# Designing a minibinder for a gamma carbonic anhydrase family protein

How do you grip a surface that offers so few polar side chains? Our site, on a gamma carbonic anhydrase family protein from Deferribacterales, combines hydrophobic strands, glycine-rich loops and one flank of a helix. A binder has to cover the nonpolar patches without stranding the backbone's polar groups.

Here is the target: MNNVRKRILKTPETGERVFIASNATVFGDITLCDDVSIWYNVVIRADVERVEIGECSNVQDGTVIHVTKDKYPTIIGKNVTIGHNATLHGCKIKDNVLVGIGAIILDNTVISENTIIAAGTLVPPNKTFPPNSLIMGSPGKVVKTLTGEEIKSITDYAERYVKYKDIYLELKNSGHKF

And here is our 74-residue starting binder: SLLTKADVKSFVNNALDEENREKILAKIDSLSEKQVERLVDLFEEYVKEHPLAVMMPSEEAAAMLEDLIARAKQ

In silico complex, binder last:
Amino acid sequence: MNNVRKRILKTPETGERVFIASNATVFGDITLCDDVSIWYNVVIRADVERVEIGECSNVQDGTVIHVTKDKYPTIIGKNVTIGHNATLHGCKIKDNVLVGIGAIILDNTVISENTIIAAGTLVPPNKTFPPNSLIMGSPGKVVKTLTGEEIKSITDYAERYVKYKDIYLELKNSGHKF
Amino acid sequence: SLLTKADVKSFVNNALDEENREKILAKIDSLSEKQVERLVDLFEEYVKEHPLAVMMPSEEAAAMLEDLIARAKQ
Repeated sequence: MNNVRKRILKTPETGERVFIASNATVFGDITLCDDVSIWYNVVIRADVERVEIGECSNVQDGTVIHVTKDKYPTIIGKNVTIGHNATLHGCKIKDNVLVGIGAIILDNTVISENTIIAAGTLVPPNKTFPPNSLIMGSPGKVVKTLTGEEIKSITDYAERYVKYKDIYLELKNSGHKF
Repeated sequence: SLLTKADVKSFVNNALDEENREKILAKIDSLSEKQVERLVDLFEEYVKEHPLAVMMPSEEAAAMLEDLIARAKQ
């Protein structure tokens, strides 16, 4: 229980230009790298394991991120977009991934780089998928290999969200409340 | 076809707001078995050609599904 107490009391580490919506719940052993954005009604609870979110990633409205005690952290790479109302629990999401609205990704699963997970996809525990994939269904399965142009679109989407959150940061720094 | 009717419905349930979801589900449930098979094929083709569709707004997703349903009826 010492580790749980320490994680609960830990101040989340944030990089530069991080946006956290006013009603998001973000606490515990958390690292948010530069240009990360956490949107409205998001819950990130790193009380029994750590959560890490890499540069330029965005976690959209209503998403829940949790962990498995002393076993599975949730680790999210760079340029990752997590769509609305997703559930990420004890998984690893590599760089340049787009997680569709309402997707569920469970313990000890690895989503490799340059991948799109379609809305409503359920990825069971203990899965590893190849990179450059479109994953869809319940249970999730690879339905195609993404093209270079489609992979670039994932990066472009994440970059657009960085610009979008910068507007929110600028207004917040000017004294507006939201 | 890799996807099923259930996979299309899972997309509908997660990508659409309540109003659009109810409308689209009702339309899917009115299709014949052959029309559902065509819808699934059209939907699979669409998402393979437009992977970012997984992030489209509810109104845009509903319009896309209505178009696919109409084509499945033809």

Every structure you meet here is computed, as is every gain, loss or tie; nothing is measured. In each round, a script makes replacements in the incumbent, the best design so far. Replaced residues always belong to the binder, and their partners to the target.

## The binder's N-terminus, first helix and central loop

Round 1 is L2->F + L3->M + P51->N. The N-terminal leucines rest on target V143 and M136, and P51, in the loop after helix 3, rests on L146 and E150. The combination is predicted to be deleterious. No reliable complex emerges, so we can only suspect that the loop misses proline's rigidity.

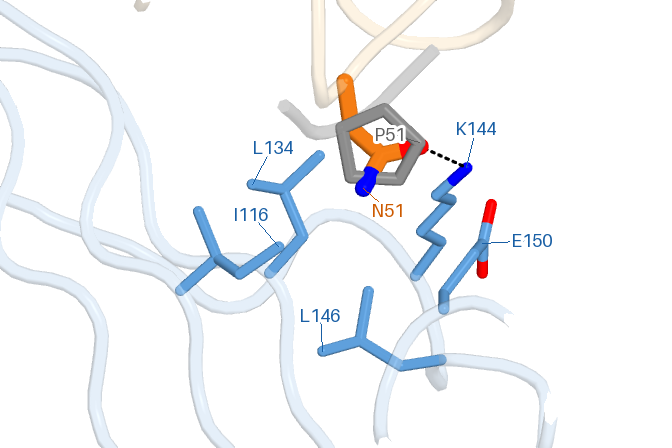
P51->N near target L134, L146 and E150, with the old side chain gray, the new one orange and target residues blue. Dashes in these pictures mark polar contacts in a single prediction; a bond that most other predictions lack is treated as absent in the text.

Round 2 tries N14->L + K48->F + L52->A. N14, in helix 1, lies against target G102 and G120. K48, in helix 3, meets V143 and K144, while the loop's L52 touches S153. Predicted binding is weaker. The binder's placement is uncertain, and we cannot single out a culprit.

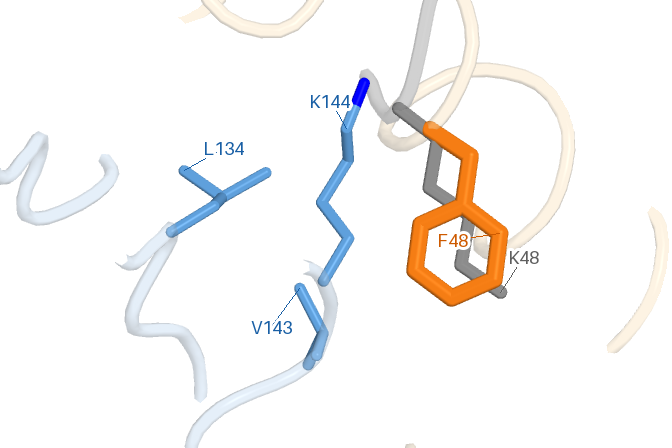
K48->F beside target L134, V143 and K144.

Round 3 stays within helix 1: F11->I + N14->D + A15->N. F11 covers target A119, N14 meets the glycines, and A15 has no lasting partner. This variant is predicted to bind more weakly, again without a dependable pose. Perhaps the helix suffers, since all three newcomers favor helices less than alanine does.

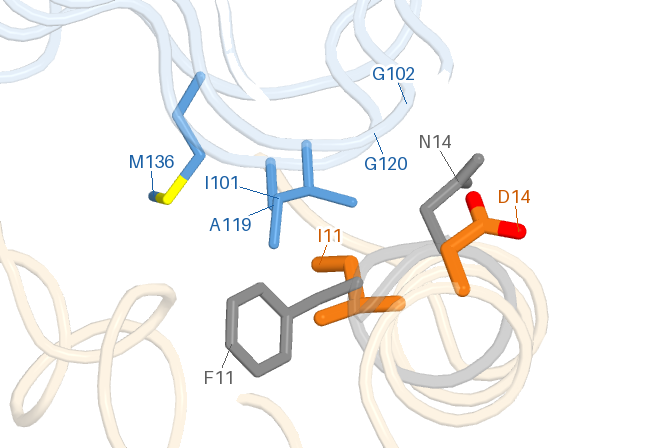
N14->D + F11->I near target G102, A119 and G120.

In round 4, F11->L + N14->K + V54->N changes those same contacts at 11 and 14, plus a loop valine lying on target G100, I116 and A118. The set is predicted to be neutral. L11 keeps A119, and K14 additionally reaches I104. N54 hydrogen-bonds to the backbone of I101 and A119 but leaves I116, while P51 loses L146. Polar gains may offset lost packing.

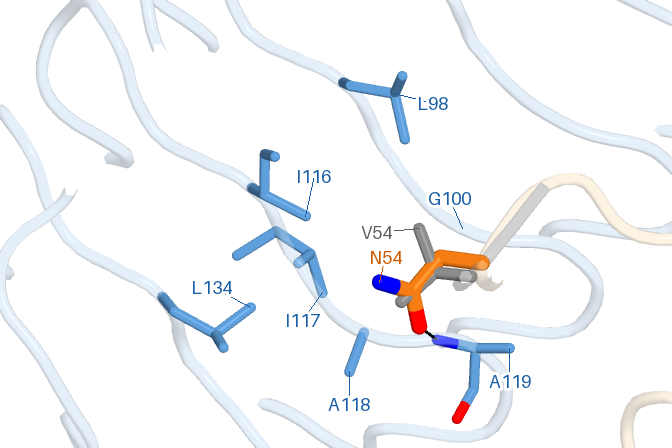
V54->N among target G100, I116, A118 and A119.

Round 5 brings N14->D + E49->K + M55->I. Besides the asparagine on the target glycines, this involves E49, which grazes target E150, and the loop's M55, against L98 and Y157. Predicted binding is about the same. All three positions keep their partners, and K49 still only grazes E150, which may explain why reversing its charge brings no evident gain.

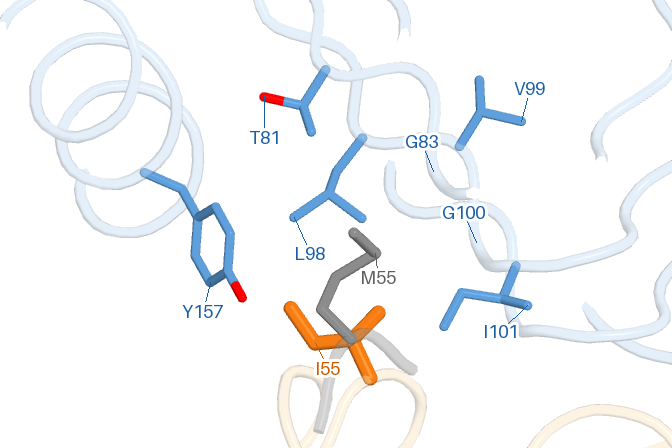
M55->I near target L98, I101 and Y157.

Round 6 is L2->F + A15->G + L52->F. The leucines touch target V143 and S153 respectively, and A15 has no regular contact. The result is predicted to be deleterious, with no trustworthy pose. Glycine could loosen helix 1, or either ring could fit poorly.

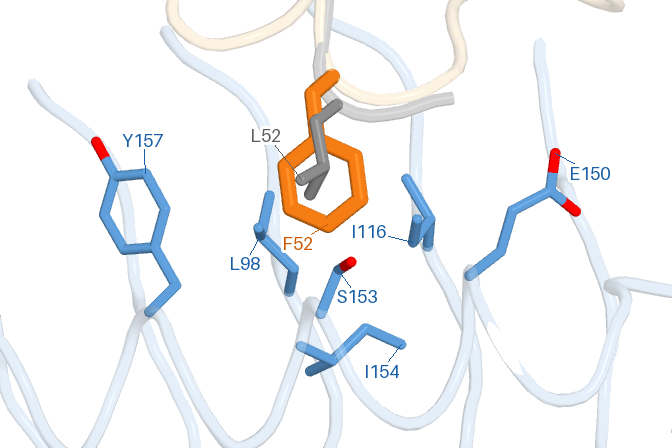
L52->F near target L98, S153 and Y157.

Round 7 makes one replacement, N14->A, removing the amide that lies against target G102 and G120. It is predicted to be beneficial, and this becomes the incumbent. A14 settles on A119 and binder M55 gains I101, although binder S10 loses its hydrogen bond to the G120 backbone. A small, helix-favoring side chain plausibly sits more easily against this loop, even though larger ones were tolerated in combination.

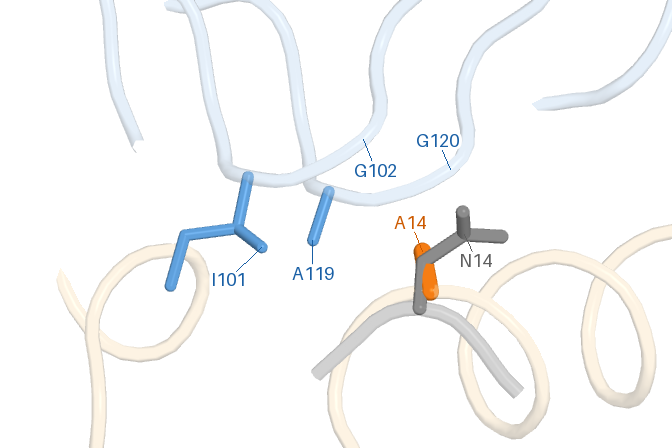
N14->A facing target G102, A119 and G120.

## The target's helix and the strands beside it

Round 8 tests L52->K alone, on the leucine touching target S153. Predicted binding is weaker, so leucine stays. Lysine still reaches S153 but finds no salt bridge. The likely cost is an unpaired charge near hydrophobic L98 and I116.

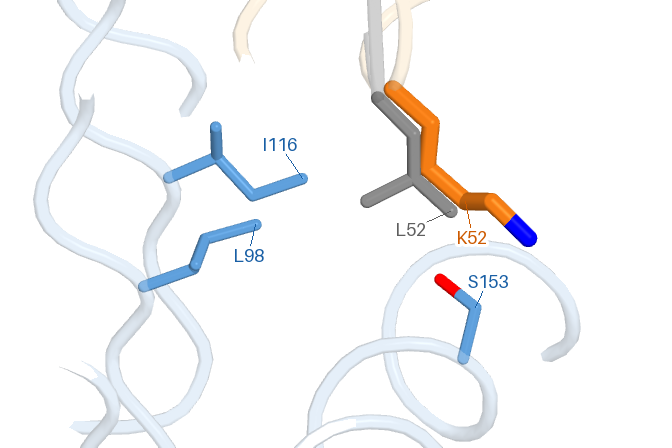
L52->K near target L98, I116 and S153.

Round 9 combines F11->Y + L52->M + A53->G. F11 now covers target A119 and M136, L52 touches S153, and A53 has no stable partner. The variant is predicted to bind more tightly, and we carry all three forward. Y11 keeps the ring's contacts, G53 makes none, and A14 eases off A119. M52 spreads across L98, S153 and Y157. Its flexible, nonpolar reach is an attractive explanation, but the three share the credit.

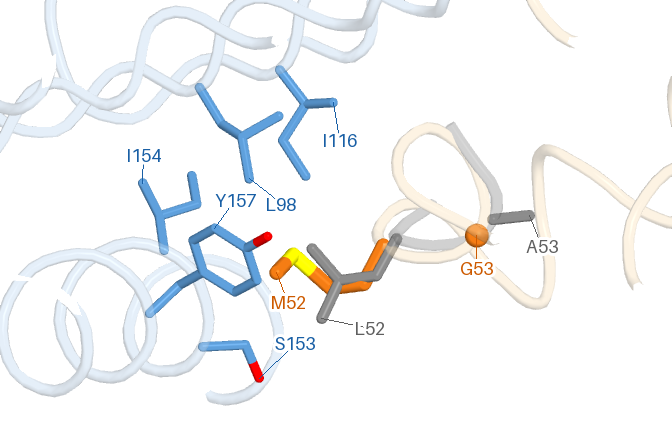
L52->M + A53->G near target L98, S153 and Y157.

In round 10 we have A14->F + M52->R + V54->A. A14 only brushes the target's glycine loops, M52 spans L98, S153 and Y157, and V54 covers L98, I116 and A118. This is predicted to be deleterious. F14 meets G102 and G120, and binder S10 regains its hydrogen bond, but R52 retains only S153 and A54 only A118. Uncovering that hydrophobic patch probably outweighs the gains.

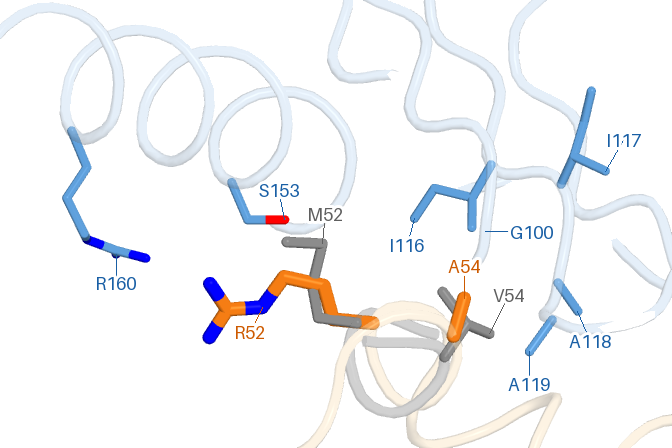
V54->A + M52->R near target I116, A118 and S153.

Round 11, H50->K, changes a loop residue with no persistent target contact. It is predicted to be neutral, and the incumbent stands. Lysine finds no partner either, so the interface seems indifferent to the swap.

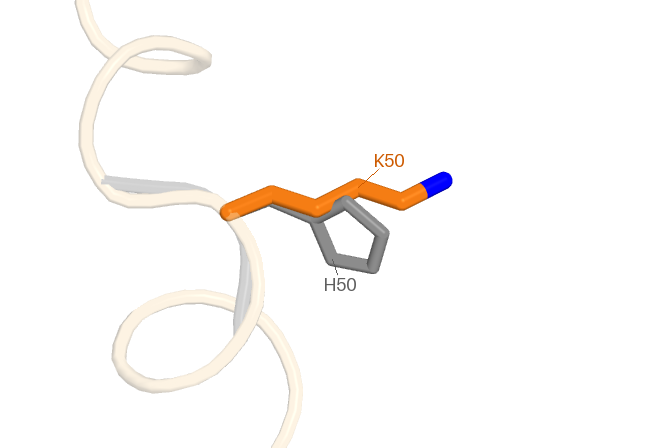
H50->K, with no target residue near enough to draw.

## The target's glycine loops and their surroundings

Round 12 is D7->E + V54->I + M55->G. D7, in helix 1, touches target G137, hydrogen-bonds to the S138 backbone and pairs with K141. V54 covers L98, I116 and A118, and M55 meets G83, L98, I101 and Y157. Predicted binding is much weaker. E7 preserves its contacts, and I54 and G55 form backbone hydrogen bonds with A119 and I101 respectively. Binder M52 adds I116 and I154, and A14 regains A119, but the packing from position 55 is gone. That loss, or glycine's flexibility, may be the cost.

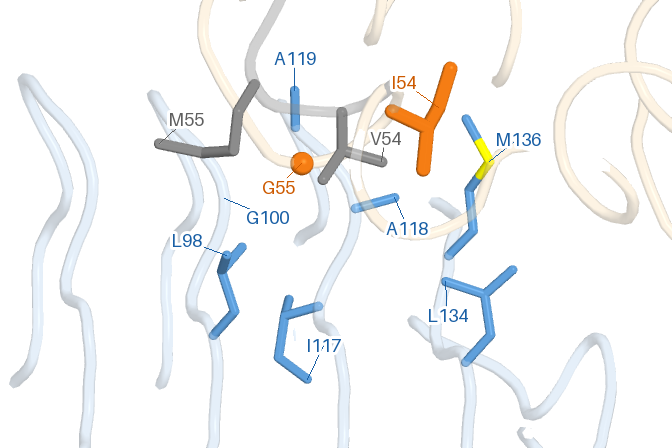
M55->G + V54->I near target L98, A118 and A119, with the old binder laid onto the new pose.

Round 13 offers A14->V + P51->S + M52->D. A14 skims the target loops, P51 sits on L134, L146 and E150, and M52 bridges L98, S153 and Y157. The set is predicted to be strongly deleterious, and no convincing pose forms. Putting polar residues at two neighboring nonpolar contacts is a plausible cause.

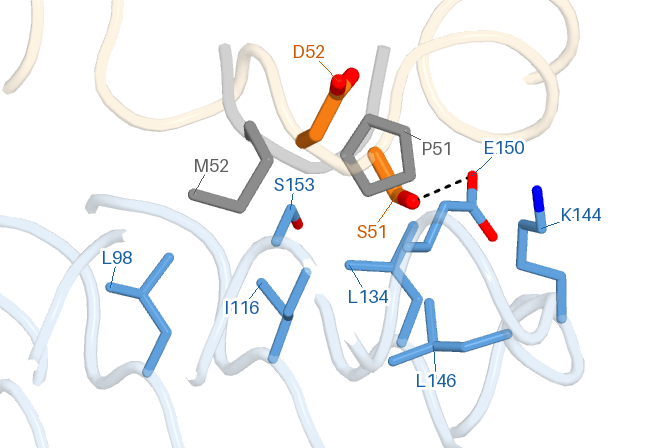
P51->S + M52->D near target L98, L134, L146 and S153.

Round 14 tries L2->K + H50->N + M55->Q. L2 touches target V143, H50 has no partner, and M55 fills the patch around L98 and I101. Predicted binding is essentially unchanged, so none is kept. K2 and Q55 hydrogen-bond to the backbone of V142 and I101 respectively, while binder K48 loses V143 and V54 loses I116. Again, hydrogen bonds appear to be traded for packing.

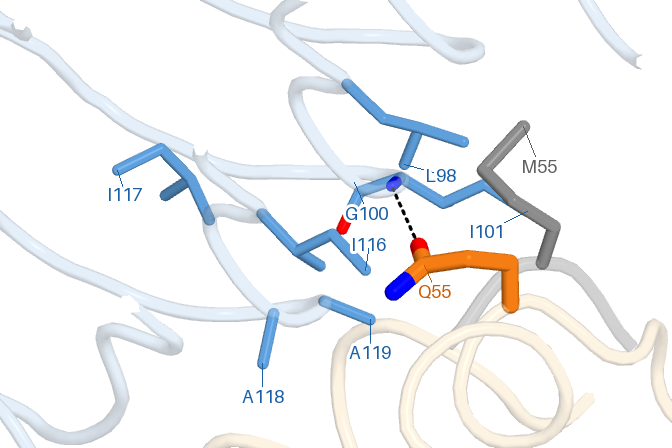
M55->Q near target L98, G100 and I101.

Round 15 is V54->I + M55->S + A63->E. V54 and M55 cover the patch around target L98, while A63, in helix 4, has no steady partner. This design is predicted to bind much more tightly and becomes the incumbent. I54 and S55 bond backbone to backbone with A119 and I101, A14 returns to A119, and E63 makes no lasting contact.

Now, round 12 had those same hydrogen bonds, so they cannot be the whole story. Here the neighboring binder residue M56 moves onto G83 and L98, taking over ground that M55 held. The loop may therefore gain backbone pairing while keeping its hydrophobic cover, although no replacement is tested alone.

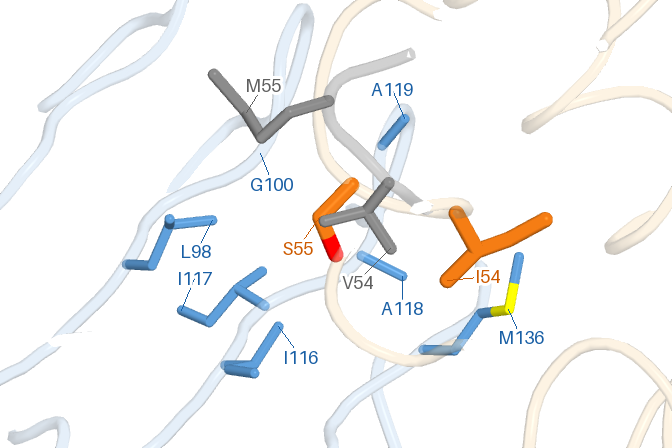
M55->S + V54->I near target L98, A118 and A119.

Round 16 makes L3->V + P51->D + I54->V. L3 rests on target M136, P51 on L134, L146 and E150, and I54 pairs with the A119 backbone. Predicted binding is far weaker, with no credible pose. Valine served at 54 in earlier incumbents, so I lean toward blaming aspartate near E150, though the evidence does not isolate it.

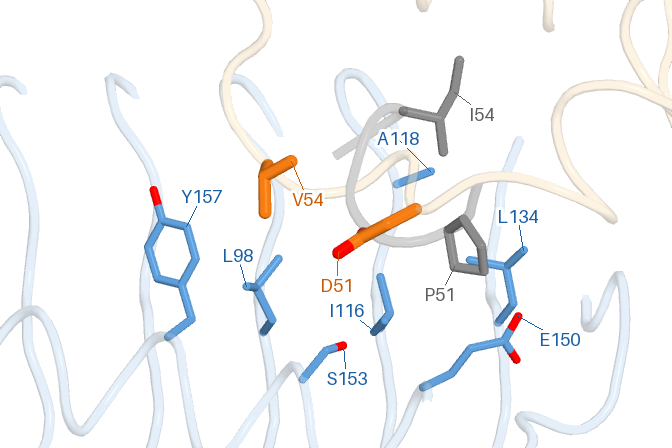
I54->V + P51->D near target I116, A118 and E150, with the variant laid onto the earlier design's pose.

## The whole interface

The best design is that of round 15, carrying F11->Y + N14->A + L52->M + A53->G + V54->I + M55->S + A63->E. It has a confidently modelled interface and is predicted to bind much more tightly than the start.

Its sequence is: SLLTKADVKSYVNAALDEENREKILAKIDSLSEKQVERLVDLFEEYVKEHPMGISMPSEEAAEMLEDLIARAKQ

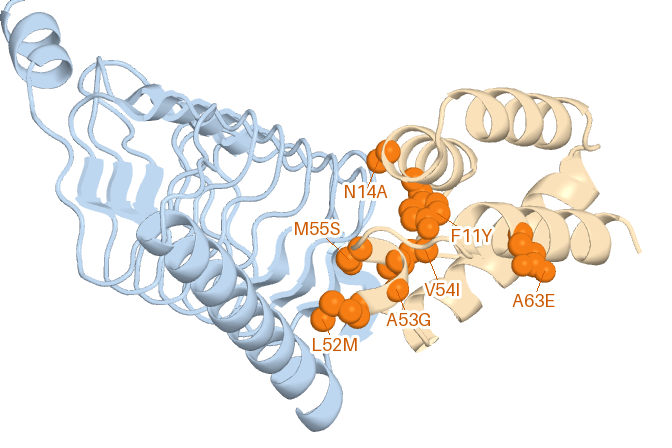
The final complex, target pale blue and binder pale orange, with side chains that differ from the start as orange spheres.

So what does this target want? The predictions favor nonpolar cover around target M136, from binder L3, F43, V47 and an aromatic ring at 11. They favor a small alanine at 14, against target A119. An acid at binder position 7 pairs with target K141, and binder K48 lies along V143 and K144.

In the binder's central loop, the favored arrangement has proline at 51, flexible methionines at 52 and 56 over target L98 and Y157, and P57 on I101. Between them, I54 and a small S55 pair with the target's backbone.

The predictions argue against charge at 52, most directly lysine. More tentatively, because these changes came in combination, they discourage replacing P51 with a polar residue, shrinking 54 to alanine or putting glycine at 55. Backbone hydrogen bonds look most valuable here when the hydrophobic patch beside them stays covered.